Researcher: One glycine stands out in this site, sitting in a loop between a leucine and an isoleucine, with no side chain to shield its backbone. The target is a DUF937 domain-containing protein from Hyphomicrobiales, possibly just one domain of it.

Its sequence is: MGILDGLLGNVLSALKGQGSSPEALGETLNKALANTQFGSLDGVLSQLQSSGLGTQVASWLGQGDNLPISADELRSALGNEQLQKLGTQLGIPMDQVGELLAKVLPPTVDKLSPDGMLKPPIGPTPG

The starting 65-residue minibinder is: SKKKKMSPKMQQMMQQQLEIMQFMLLVLKLFKGKGSDKKFRKNFKKNFKKHLKKFMKLMMKFLNQ

Predicted complex (target, then binder):
């Protein structure tokens, strides 16, 4: 009974929409990325820069408008194996991971880098 | 004072499903009703429903043991 009440409480809290912020999204992404070779959002940004997408990354970290990135660019830069690992952690099919990242990476990185440097997650790190 | 114990593996699986569902709701709230995002949101809602069904199956398995 107590275990079910706790689990139901977590689901109800999520349905009420508490914690919808870029910081919470960034924390969840970093947690999922810890199980990939990238390790964190910083690792993903480094990989994108190495793959010829540094202009896009710089726009997200810098002042001004965020340049878009496509799901195909993300798949090419990050690779199917790591996207499958990330999809498993996020509970979504691999073919949707690229589109998810294309939609959430620019605003998440922008909000987590107000002075041009990606901030660490504000919440506790996984132990 | 009847007490059922959930195995550590089942606890981990159910907690994992809750965390996935919480993440999916965060994403859905950030991208509410925006034009080109409607298809993405619809597909993401389908994924949420799949995980809710999986969570309910785990709960029913626990209750029926």
């Amino acid at each position: 009974m107590g275990i079910l009440d706790g689990l139901l409480g977590n689901v109800l809290s999520a349905l009420k929409g508490q914690g919808s912020s870029p910081e919470a999204l960034g924390e969840t992404l970093n947690k999922a990325l810890a199980n990939t070779q990238f390790g964190s959002l910083d690792g993903v940004l480094s990989q994108l820069q190495s793959s010829g997408l540094g202009t896009q990354v710089a726009s997200w970290l810098g002042q001004g408008d965020n340049l878009p990135i496509s799901a195909d660019e993300l798949r090419s830069a990050l690779g199917n194996e790591q996207l499958q690992k990330l999809g498993t952690q996020l509970g979504i099919p691999m073919d949707q991971v690229g589109e998810l990242l294309a939609k959430v990476l620019p605003p998440t990185v922008d909000k987590l880098s107000p002075d041009g440097m990606l901030k660490p997650p504000i919440g506790p790190t996984p132990g | 004072s009847k007490k059922k114990k959930m195995s550590p593996k089942m606890q981990q699986m159910m907690q994992q499903q809750l965390e996935i569902m919480q993440f999916m709701l965060l994403v859905l709230k950030l991208f509410k009703g925006k034009g080109s995002d409607k298809k993405f949101r619809k597909n993401f809602k389908k994924n949420f429903k799949k995980h809710l069904k999986k969570f309910m199956k785990l709960m029913m398995k626990f209750l029926n043991q």

Modeller: That glycine is target G91. Every structure and outcome here is a computed prediction, with no assay behind it. Each variant is compared with the template, the best design so far.

Researcher: What do L25F and F62I do in the binder?

Modeller: Predicted binding is about the same, so the template stays. In the first helix, F25 keeps target L15 and trades A14 for K16. In the second, I62 loses the contact with target L4, which appears dispensable.

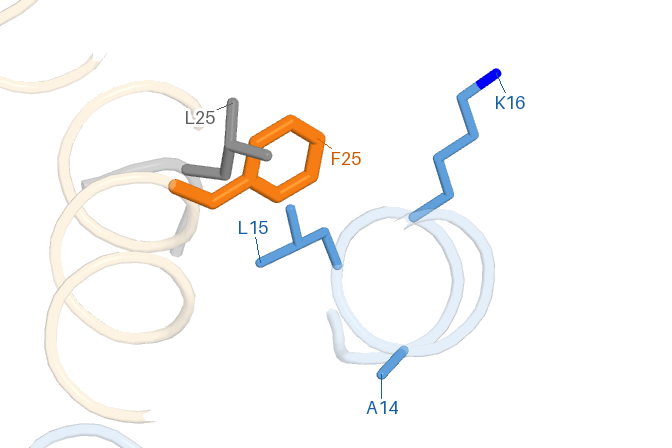
L25F beside target A14, L15 and K16, with the old side chain gray, the new one orange and target residues blue. Dashes in these pictures mark polar contacts in a single prediction; the text goes by what most predictions agree on, which may be fewer bonds.

Researcher: And Q22D, K29I, D37E and F40Y?

Modeller: The variant ranks lower and has no reliable placement. In the template, the binder's loop residue D37 forms a salt bridge with target K103, and F40 lies against target E99, L100 and K103. A longer acid or an added hydroxyl may disturb that fit, but losing Q22's contact with target A14, or K29's with G17, could also matter.

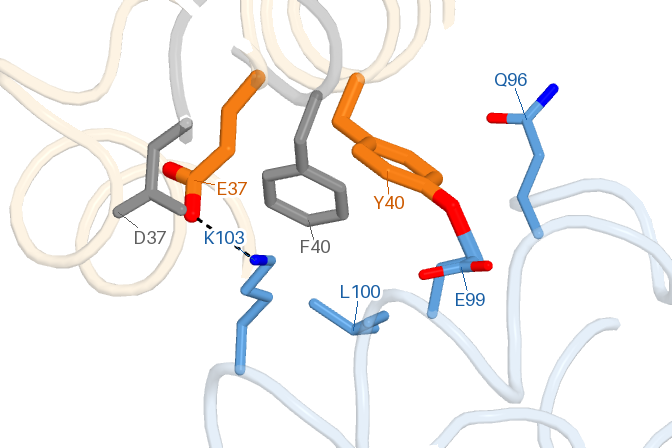
F40Y and D37E near target Q96, E99, L100 and K103.

Researcher: How about E19M with N47S?

Modeller: Predicted affinity is essentially unchanged, and neither is kept. M19 replaces a salt bridge to target K31 with simple packing, suggesting the charge is optional. The shorter S47 leaves target I92 and only grazes G91 and P93.

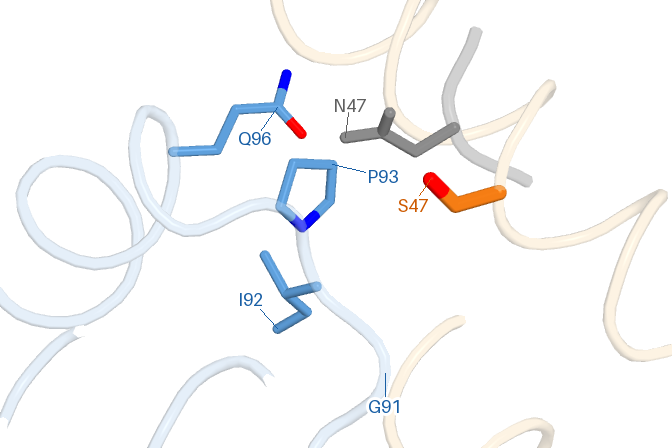
N47S with target G91, I92, P93 and Q96.

Researcher: What about E19D, F31D, F40S and F44Y?

Modeller: They are predicted to diminish binding, and the pose becomes uncertain. Binder F31, F40 and F44 normally cover a patch that includes target I92, L100 and V104. Polar replacements probably suit that greasy surface poorly, though the shortened acid at 19 may contribute.

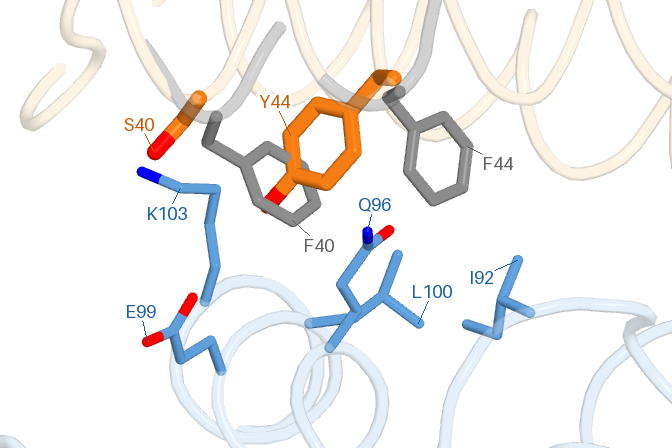
F44Y and F40S beside target I92, Q96, E99, L100 and K103.

Researcher: What happens with M24H and N43M?

Modeller: Predicted binding is far stronger, and this becomes the template. H24 rests against target G91, as methionine did, while M43 lies against target Q96, which asparagine only brushed. Binder F23 also reaches target I92, and N47 shifts from I92 to a hydrogen bond with Q96. The fit around this loop seems improved, but neither mutation can take sole credit.

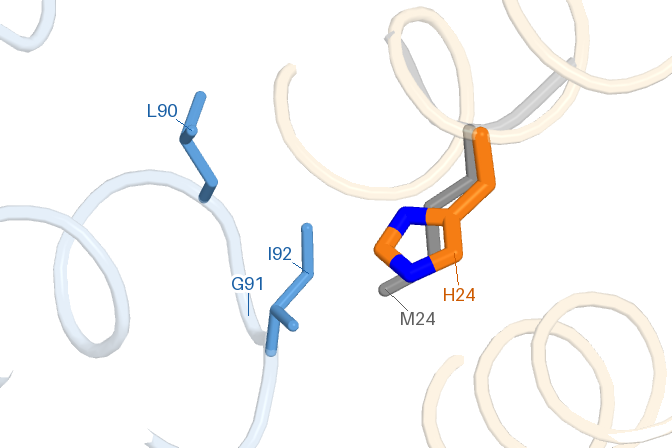
M24H beside target L90, G91 and I92.

Researcher: What of F23P, L30K, F31Y and F62L?

Modeller: This ranks far lower, without a dependable pose. In the template, binder F23 nests among target L25, T28, L29, L90, I92 and L100. Proline would remove that ring and strain the helix. K30 also brings a charge where leucine met target L25, so the cause may be shared.

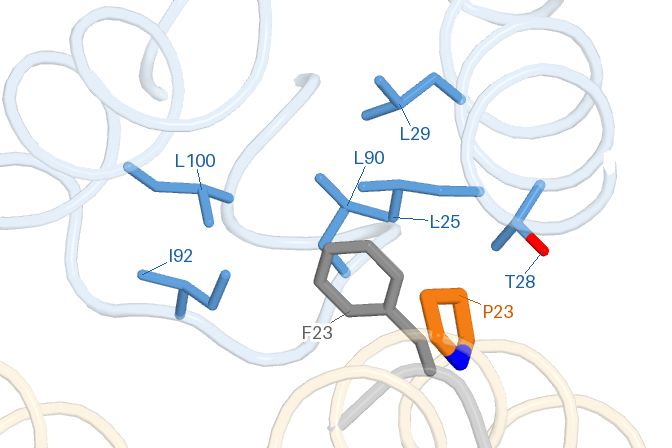
F23P, laid onto the earlier design's pose, among target L25, T28, L29, L90, I92 and L100.

Researcher: And I20R with F23L?

Modeller: Predicted affinity is lower. R20 keeps isoleucine's contacts with target L90 and G91 and adds a hydrogen bond to the T88 backbone. L23, however, reaches only target T28 and L90. Leucine is probably too small to fill the hydrophobic pocket.

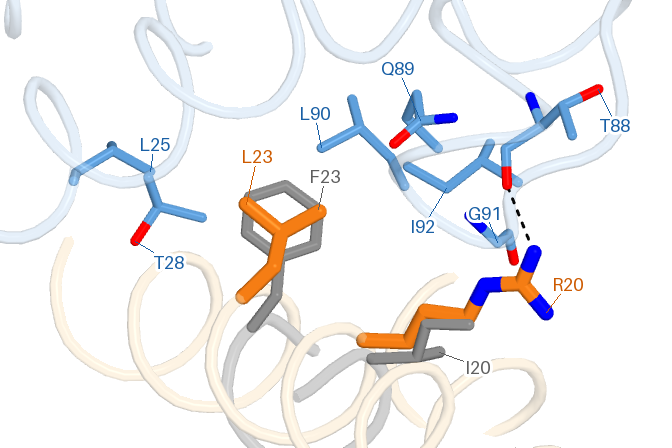
F23L and I20R near target L25, T28, T88, L90, G91 and I92.

Researcher: How do L25Q, L30E, F44Y and F55S fare?

Modeller: Predicted binding is much weaker. Q25 nearly loses target L15, and S55 loses V11. E30 sets a charge against target L25, while Y44 keeps I92 and L100 but brings a hydroxyl to them. Each makes a hydrophobic contact more polar or removes it, which plausibly adds up.

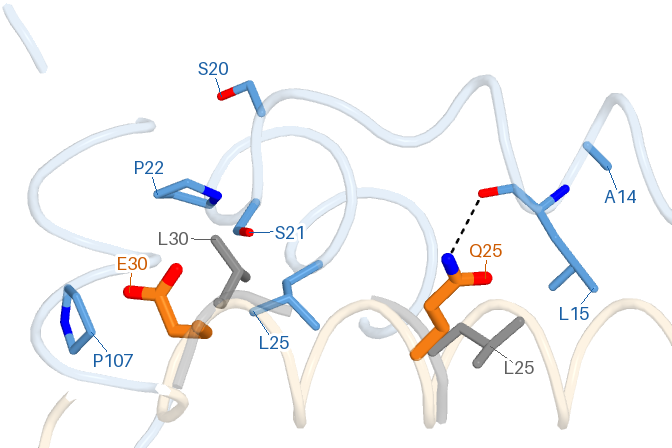
L30E and L25Q near target A14, L15, S21 and L25.

Researcher: What about H24Q, M43T, N47T and L63W?

Modeller: The set ranks lower, even though Q24 hydrogen-bonds to the backbone of target L90 and G91. T43 and T47 only skim target Q96, giving up methionine's packing and asparagine's hydrogen bond, and W63 loses target L4. The new bonds apparently don't cover the losses.

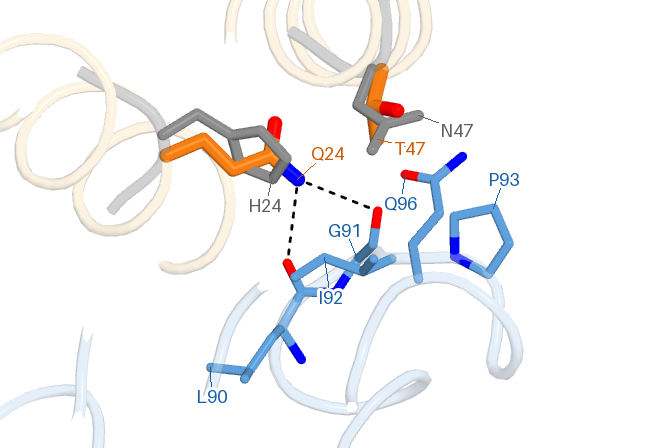
N47T and H24Q with target L90, G91, I92, P93 and Q96.

Researcher: And L26F with N47L?

Modeller: These are predicted to diminish binding sharply. F26 keeps target S20 and exchanges A24 for G19 and L25. L47 meets target I92 and P93 but cannot hydrogen-bond to Q96, and binder F23 slips off I92. Ring bulk or the lost bond could be responsible.

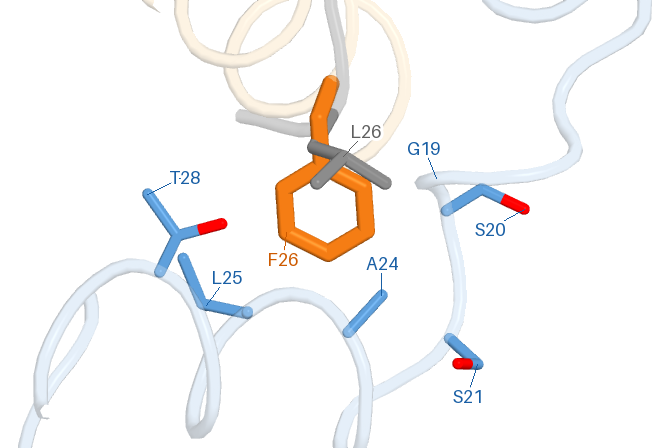
L26F beside target G19, S20, A24 and L25.

Researcher: What do H24M and N47M give?

Modeller: Lower predicted affinity. M24, the starting residue restored, makes only glancing contact with the target's G91 loop, where histidine sat against it. M47 trades the bond to target Q96 for contact with I92. This corner seems to want more than hydrophobic bulk.

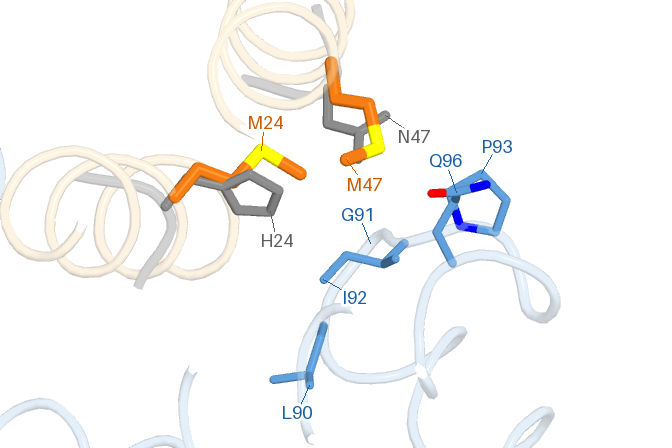
N47M and H24M near target L90, G91, I92 and Q96.

Researcher: How about K2I and E19F?

Modeller: The pair is predicted to boost binding and is carried forward. Binder E19 has no lasting contact in the outgoing template, whereas F19 lies against target T28 and K31, whose long carbon chain can suit a ring. Position 2 stays off the target either way, so F19 is the likelier contributor, though it isn't isolated.

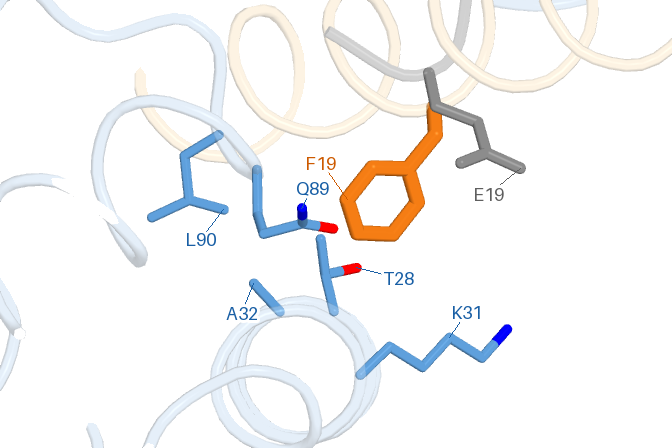
E19F beside target T28, K31 and A32.

Researcher: And L26Q with G35E?

Modeller: They rank about level with the template and aren't adopted. Q26 keeps target S20, swaps A24 for L25 and hydrogen-bonds to T28, so this edge appears to accept a polar side chain. Binder position 35, in the loop, remains clear of the target.

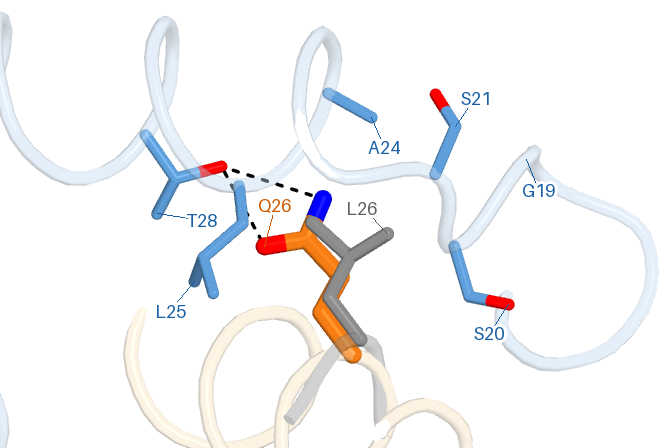
L26Q with target S20, A24, L25 and T28.

Researcher: What happens with Q22S, F23W, F48N and F55D?

Modeller: Predicted binding is far weaker, with no trustworthy placement. Tryptophan may overfill the pocket around binder F23. But the variant also replaces Q22, hydrogen-bonded to target Q18, and F48, lightly touching L12, and puts an acid where F55 met target L8 and V11.

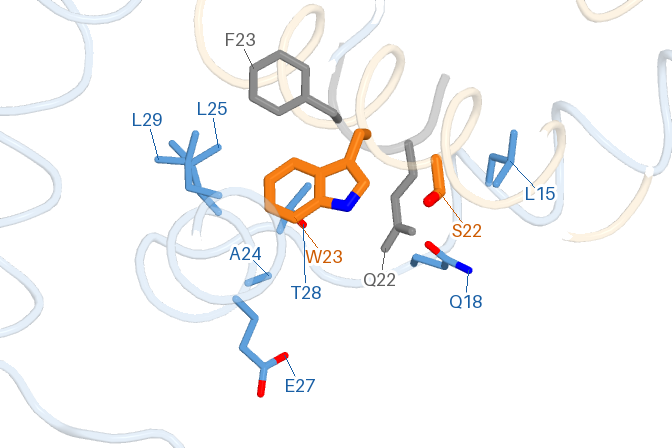
F23W and Q22S, laid onto the earlier design's pose, near target Q18, L25, T28 and L29.

Researcher: What about Q12R, K29E, L30M and K49M?

Modeller: This ranks higher and becomes the template. M30 keeps target L25 and reaches V104, leaving S21 and P22, so its flexible chain may bridge the hydrophobic surfaces better. E29 keeps target S20 but loses lysine's hydrogen bonds to the K16 and Q18 backbone. R12 and M49 make no consistent contact, while binder M6 and Q15 gain target L4. The contacts don't single out a cause.

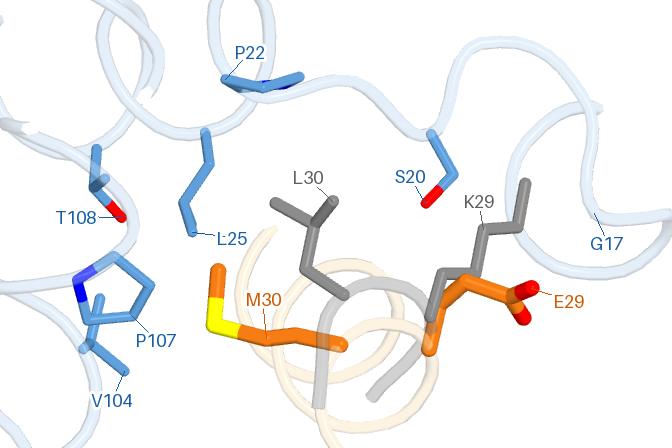
L30M and K29E near target S20, P22, L25 and V104.

Researcher: And I20L, F23L, E29K and M30R?

Modeller: Predicted affinity is far lower, and the pose is unreliable. Leucine again removes the ring from the pocket, and arginine brings a charge where M30 met target L25 and V104. Both are plausible causes, although L20 also changes the shape facing target L90 and G91, and K29 reverses a charge beside S20.

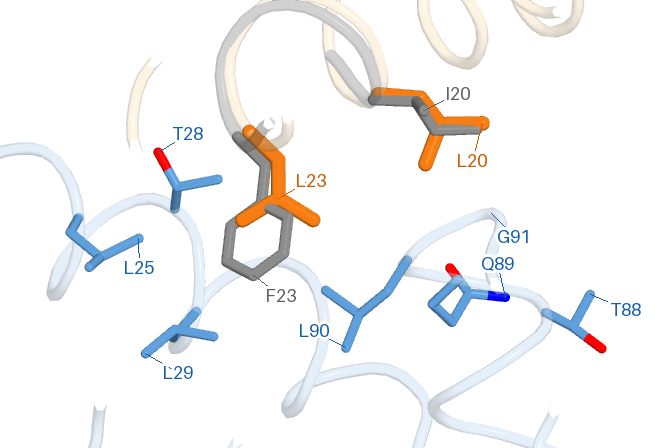
F23L and I20L near target L25, L29, L90 and G91.

Researcher: Which design comes out best?

Modeller: The one carrying K2I, Q12R, E19F, M24H, K29E, L30M, N43M and K49M. It ranks far higher than the start, with a confidently predicted interface.

Its sequence is: SIKKKMSPKMQRMMQQQLFIMQFHLLVLEMFKGKGSDKKFRKMFKKNFMKHLKKFMKLMMKFLNQ

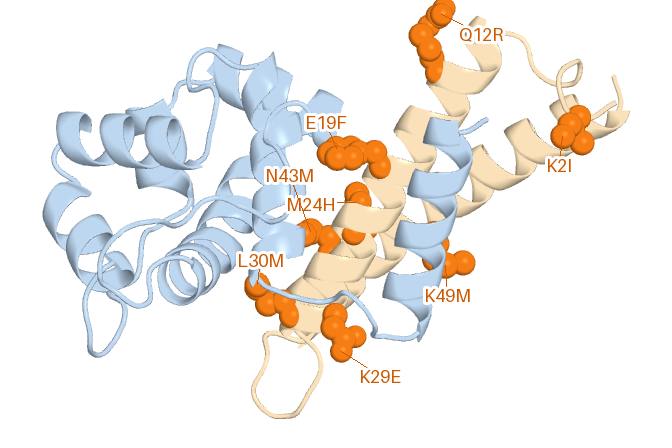
The whole final complex, target pale blue and binder pale orange, with side chains that differ from the start as orange spheres.

Researcher: So what does this target want from a binder?

Modeller: The predictions favor a hydrophobic center, with binder F23 among target L25, L29, L90, I92 and L100. Binder F31, F40, F44 and M30 extend it across target L100 and V104, F19 covers T28 and K31, and L18 and L25 meet the target's N-terminal helix.

Around the glycine loop, they favor H24, M43 beside target Q96, and hydrogen-bonding side chains at 47 and 51, both of which reach the target's G91 backbone in the final design. Binder D37 pairs with target K103, while position 26 tolerates glutamine.

Variants rank lower when they replace F23, put a charge at 30, make the phenylalanines at 31, 40, 44 or 55 more polar, or put a hydrophobic residue at 47. Those are the changes to avoid, with the caution that each comes alongside other mutations.